The binder covered a mostly helical surface on the citrate lyase acyl carrier protein from Bacillota, where charged side chains lay among nonpolar ones. The structures and changes in binding described here were all predicted by computation, and none was measured.

Target sequence: MEIINQSTSGTLESSDIQIILGPNKQGIDIDIRSSVQKQFGEHIDMLIRKILSDKMIEHAKVLVVDNGALDCTIRARMETAIYRSIEGNQRVEWGVIK

Starting design, an 85-residue minibinder: QSEEEEIYERLRELAPSMPEHDSSYDAGIDLLIAYAAAGLDEDRIIRLGAEVFDRRDLRAFVESGGPWPTSSERRFAERILEAMA

At the start, the binder's first two helices lay against the target helix containing R75, R77, E79, T80, Y83 and R84. Each step substituted binder residues in the running best, initially the starting design, and was compared with it.

## Step 1: E42->P, I45->A

E42 and I45, in the binder's third helix, had no steady target contact. This variant was predicted to enhance affinity, and it became the running best.

P42 packed on target W94, while A45 made no steady contact. Binder I7 and L31 gained packing on target Y83, and A34 on target R84, though binder Y35 lost its hydrogen bond to target E79. Proline is tolerated near a helix's start and offers tryptophan a nonpolar surface, which may have helped, but neither substitution was tested alone.

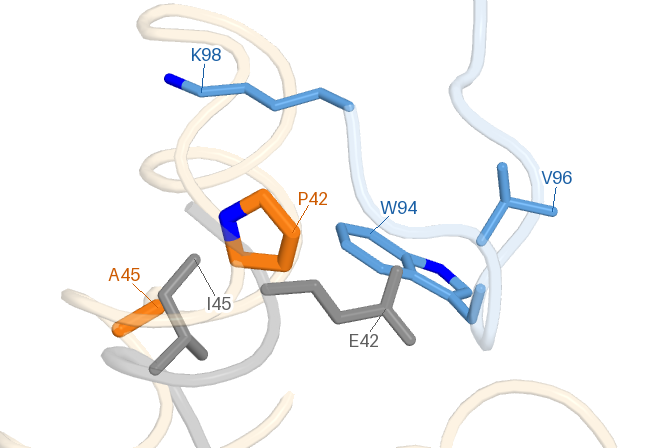
E42->P and I45->A beside target W94, V96 and K98, with old side chains gray, new ones orange and target residues blue. Throughout, dashed lines are the polar contacts of just the one model drawn; the text counts only contacts that most of the models share.

## Step 2: I7->M, L31->Y, D41->E

In the first helix, I7 packed on target Y83; in the second, L31 packed on target E79, T80 and Y83. Loop residue D41 had no steady contact. Against the target, these substitutions made for a far worse predicted binder.

No reliable binding arrangement emerged. Tyrosine may have been too bulky for the leucine's place, though the other substitutions could have contributed.

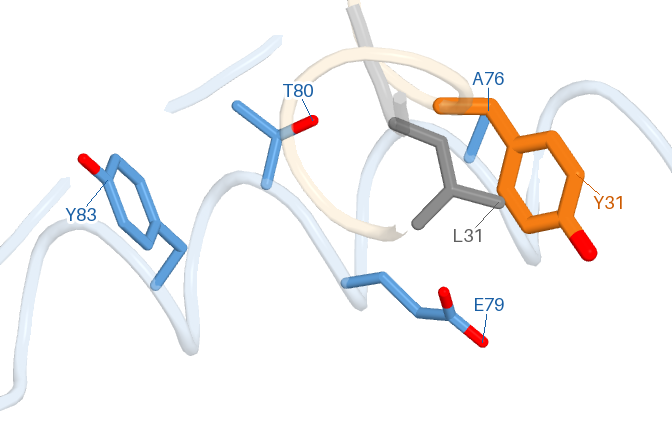
L31->Y with target A76, E79, T80 and Y83.

## Step 3: L14->N, L31->I, R79->F

First-helix L14 packed on target C72 and A76, L31 sat against the target helix, and fifth-helix R79 grazed target I97. The change hurt predicted binding badly.

The variant could not be placed with confidence. Asparagine probably suited the nonpolar patch poorly, and isoleucine, branching nearer the backbone, need not fit where leucine does.

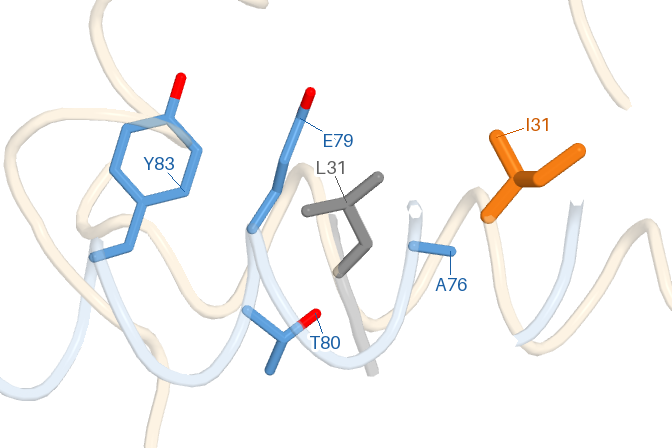
L31->I, laid onto the earlier design's pose, with target A76, E79, T80 and Y83.

## Step 4: S24->N, I33->V, G39->Y

In the second helix, S24 brushed target T73 and I33 packed on target W94; loop residue G39 had no steady contact. The variant was computed to lower affinity.

N24 hydrogen-bonded to target T73, V33 stayed on W94, and Y39 packed on target Y83. Among other shifts, binder S23 lost its hydrogen bond to the target S15 backbone, and A34 left target R84. These mixed changes did not clearly explain the decline.

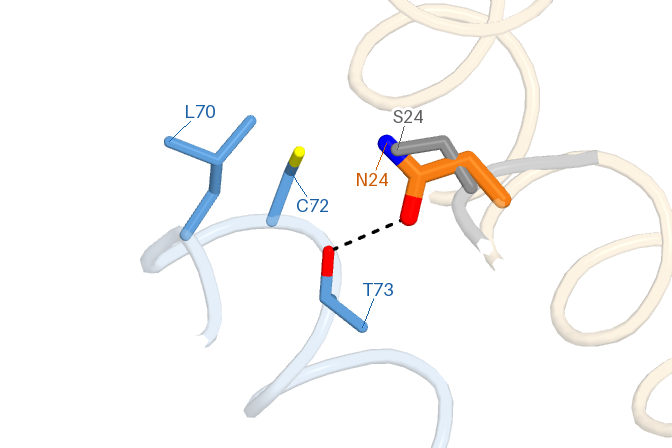
S24->N with target L70, C72 and T73.

## Step 5: G39->Y, S72->I

G39 lacked a steady contact, and fifth-helix S72 lay just within reach of target R91 and W94. The pair made for a much poorer binder in the prediction.

The binding arrangement became uncertain. Since Y39 had accompanied a milder decline in step 4, suspicion fell on the larger I72, without proof.

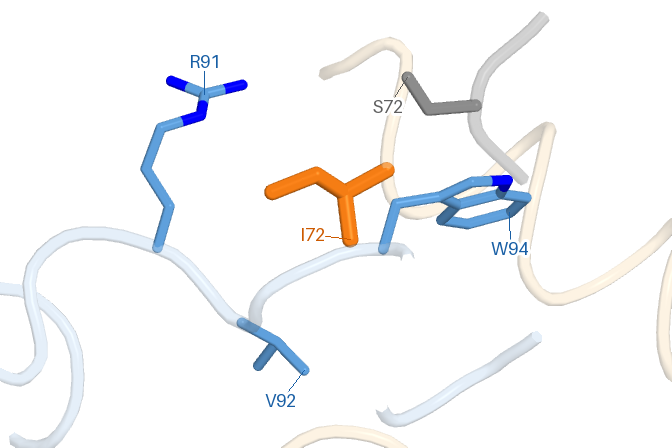
S72->I with target R91, V92 and W94.

## Step 6: R10->E, A34->N

First-helix R10 packed on target R75, despite their like charges, and formed a salt bridge with target E79. Second-helix A34 packed on target T80 and R84. The change was predicted to hurt binding greatly.

E10 faced target E79 with a like charge, and N34 packed on target Y83 instead. Binder I7 and L31 lost Y83, and L31 also lost T80. Charge repulsion and crowding between the helices were both plausible causes.

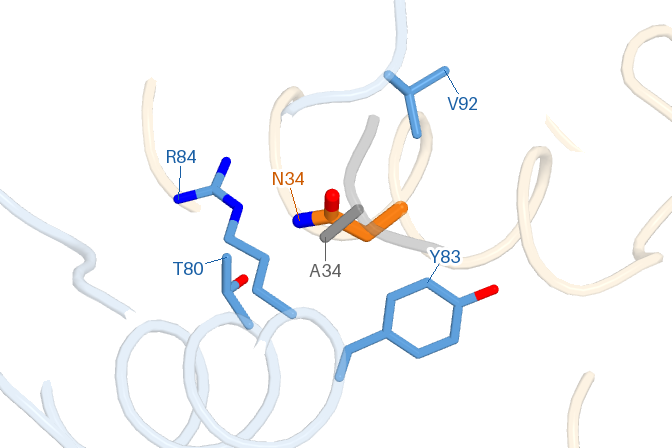
A34->N with target T80, Y83, R84 and V92.

## Step 7: A27->W, R79->S

Second-helix A27 packed on target R77, and binder R79 skimmed target I97. This variant was modelled as strongly affinity-lowering.

No dependable complex was found. An alanine touching the target suggests a close approach, probably too close for tryptophan, although the loss of binder R79 may also have mattered.

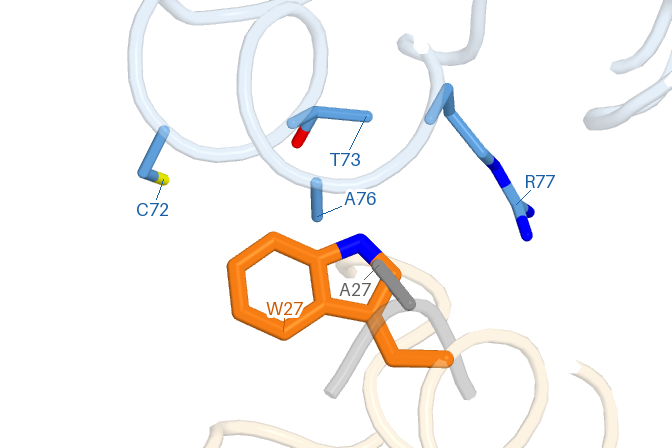
A27->W with target C72, T73, A76 and R77.

## Step 8: E3->S, E6->A, F76->P

In the first helix, E3 brushed target Y83, while E6 formed a salt bridge with target K55 and packed against the like-charged E79. Fifth-helix F76 packed on target W94. The substitutions gave a far worse predicted binder.

S3 and A6 made no steady contact, while P76 still touched W94. The binder shifted, with I7 and L31 leaving target Y83. Proline within a helix breaks backbone hydrogen bonding, which may have compounded the lost salt bridge.

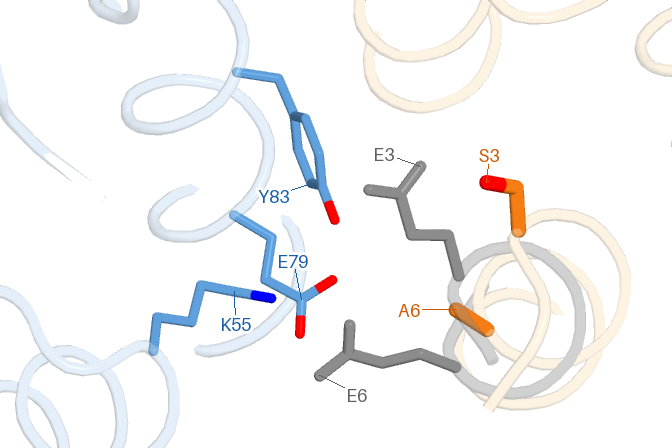
E6->A and E3->S with target K55, E79 and Y83.

## Step 9: R10->H, S17->R, P67->S

R10 paired with target E79, first-helix S17 lightly touched target L70 and C72, and loop residue P67 packed on target E13. The change sharply hurt computed binding.

The variant had no trustworthy placement. Histidine, shorter than arginine and mostly uncharged, probably could not keep the salt bridge, but its share of the loss was unknown.

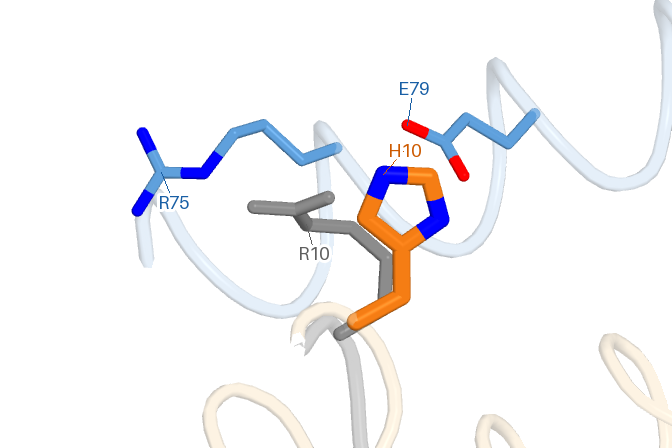
R10->H, laid onto the earlier design's pose, with target R75 and E79.

## Step 10: L31->M, A34->E, P42->A

L31 packed on target E79, T80 and Y83, A34 on T80 and R84, and P42 on W94. The variant was predicted to lower affinity greatly.

E34 formed salt bridges with target R84 and R91, but M31 traded the leucine's partners for target A76, and A42 touched target I97 instead of W94. Binder Y35 also left target Y83. The new charge pairs apparently could not repay the disturbed packing.

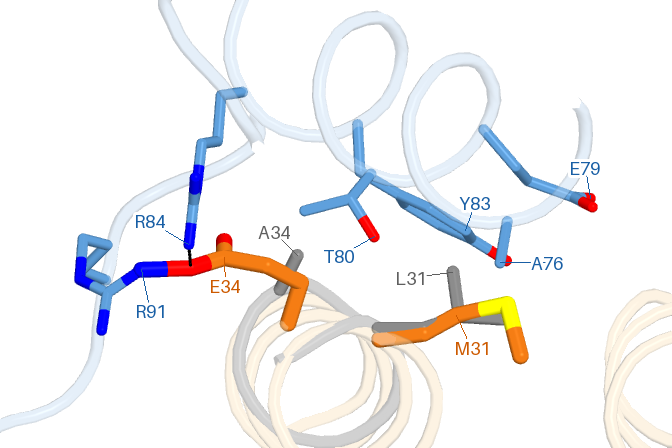
A34->E and L31->M with target A76, E79, T80, Y83, R84 and R91.

## Step 11: I33->M, A34->N, A36->L

Along the second helix, I33 and A36 packed on target W94, and A34 on target T80 and R84. Against the target, this set made for a much worse modelled binder.

M33 moved to target V92, L36 touched target W94 and I97, and N34 again went to target Y83. As in step 6, binder I7 and L31 lost Y83 and L31 lost T80. That repetition implicated the shared N34, suggesting too little room there.

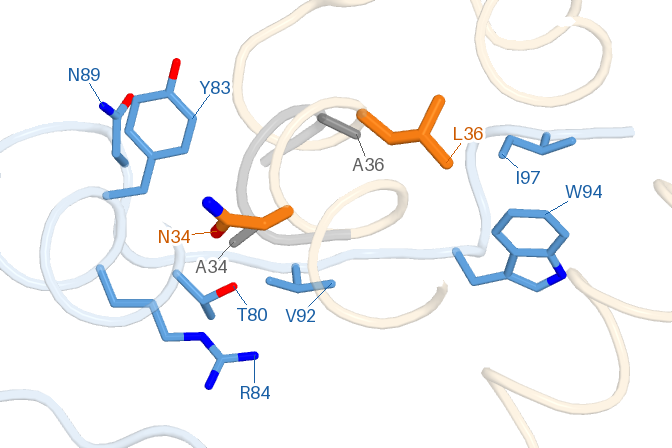
A34->N and A36->L with target T80, Y83, R84, N89, V92, W94 and I97.

## Step 12: R10->V, F76->L

R10 packed on target R75 and paired with target E79, while F76 rested on target W94. The change hurt predicted binding.

V10 packed on target R75 and A76, L76 kept W94, and binder P67 and W68 lost their contacts around target T11 and E13. Like glutamate and histidine before it, valine lacked arginine's long, positively charged side chain, a plausible common cause.

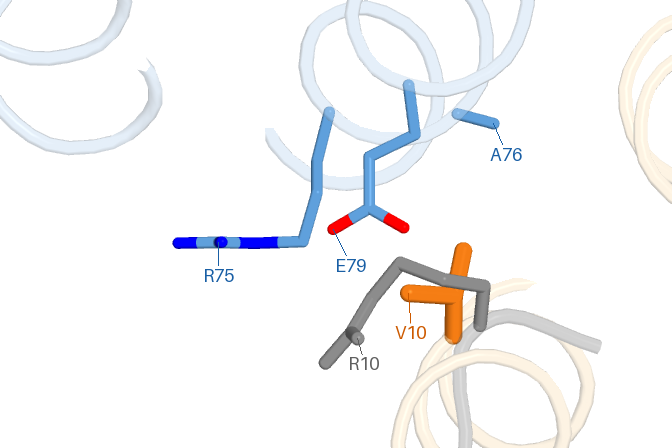
R10->V with target R75, A76 and E79.

## Step 13: S17->H, D43->R, F76->L

S17 grazed target L70 and C72, third-helix D43 had no steady contact, and F76 packed on target W94. This variant was computed to enhance affinity and became the running best.

H17 packed on target L70, R43 brushed target I97 and K98, and L76 kept W94. Binder A37 gained a backbone-to-backbone hydrogen bond with target Q90, P42 reached target V92, and A45 reached W94. Fuller packing at both ends of the interface may explain the gain, though no single substitution could be credited. L76 and the lost P67 and W68 contacts were shared with step 12, pointing to R10->V as the likelier problem there.

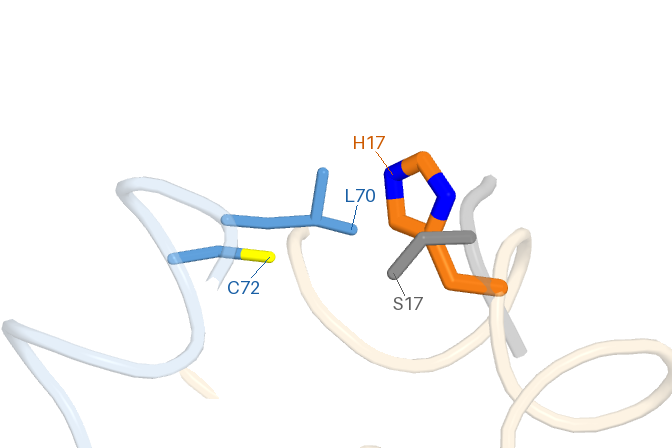
S17->H with target L70 and C72.

## Step 14: D30->N, L32->F

In the second helix, D30 formed salt bridges with target R77 and R84, and L32 only just reached target W94. The pair made for a far weaker predicted binder.

The complex could not be modelled confidently. Asparagine keeps aspartate's shape without its charge, so lost attraction to the arginines was a likely cause, though the bulkier F32 could not be excluded.

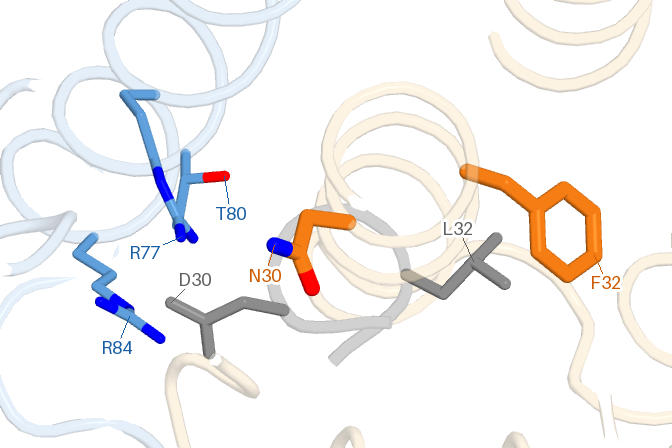
D30->N and L32->F with target R77, T80 and R84.

## Step 15: E6->R, P19->R, I33->D

E6 paired with target K55 near the like-charged E79, first-helix P19 had no steady contact, and I33 packed on target W94. The change was roughly neutral for predicted binding and was not kept.

R6 packed on target E79 near the like-charged K55, R19 made no steady contact, and D33 hydrogen-bonded to W94, which binder A45 left. Binder E3 took over the K55 salt bridge and hydrogen-bonded to target Y83, perhaps offsetting the losses.

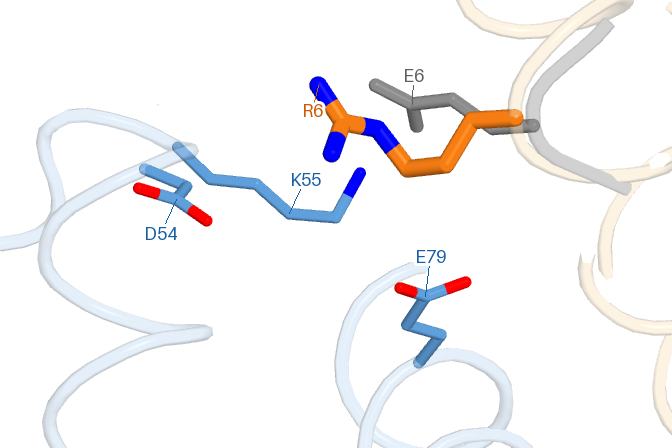
E6->R with target D54, K55 and E79.

## Step 16: L31->H, R79->M

L31 packed on target E79, T80 and Y83. Binder R79 by now packed on target W94 and I97 and hydrogen-bonded to their backbone. The variant was predicted to lower affinity steeply.

H31 hydrogen-bonded to target E79 and kept Y83 but lost T80. M79 retained the packing without the hydrogen bonds, and binder I33 left W94. Poorer fit at 31 or lost backbone bonding at 79 could each have been responsible.

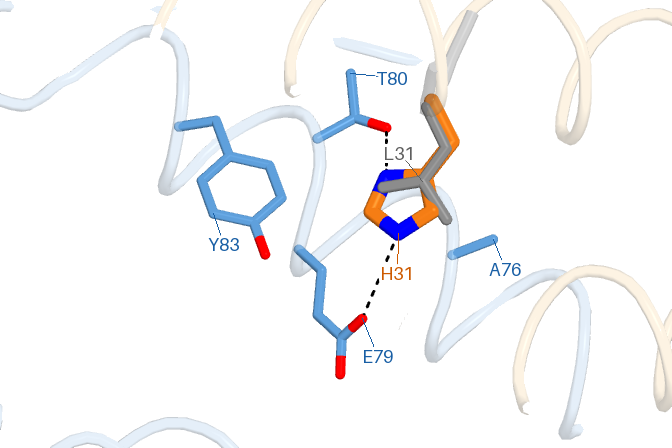
L31->H with target A76, E79, T80 and Y83.

## The resulting design

The overall best came from step 13, carrying S17->H, E42->P, D43->R, I45->A and F76->L. It was predicted to bind far better than the start, with a confidently modelled interface.

Final sequence: QSEEEEIYERLRELAPHMPEHDSSYDAGIDLLIAYAAAGLDPRRAIRLGAEVFDRRDLRAFVESGGPWPTSSERRLAERILEAMA

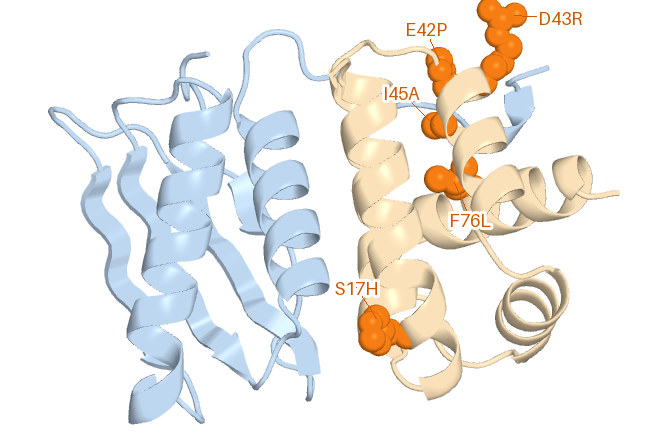
The whole final complex, with the target pale blue, the binder pale orange and side chains that differ from the start as orange spheres.

## What this target wants

Because substitutions came in groups, each positional preference is an inference. Along the main target helix, the predictions favored binder D30 between target R77 and R84, and binder R10 reaching target E79. They favored small side chains at binder positions 27 and 34, leucine at 31, and nonpolar packing from I7 on target Y83 and L14 on target C72.

Around target W94, they favored a largely nonpolar cradle including binder A36, P42, A45, I46 and L76, with binder R79 bonding to the nearby target backbone. Binder H17 covered target L70 at the other end, while positions 6, 19 and 33 appeared more forgiving.

The predictions disfavored removing the charge at binder position 10 or 30, enlarging 27 or 34, replacing L31 even with a similar residue, and placing proline inside the fifth helix. New polar contacts did not rescue variants that disturbed the central packing.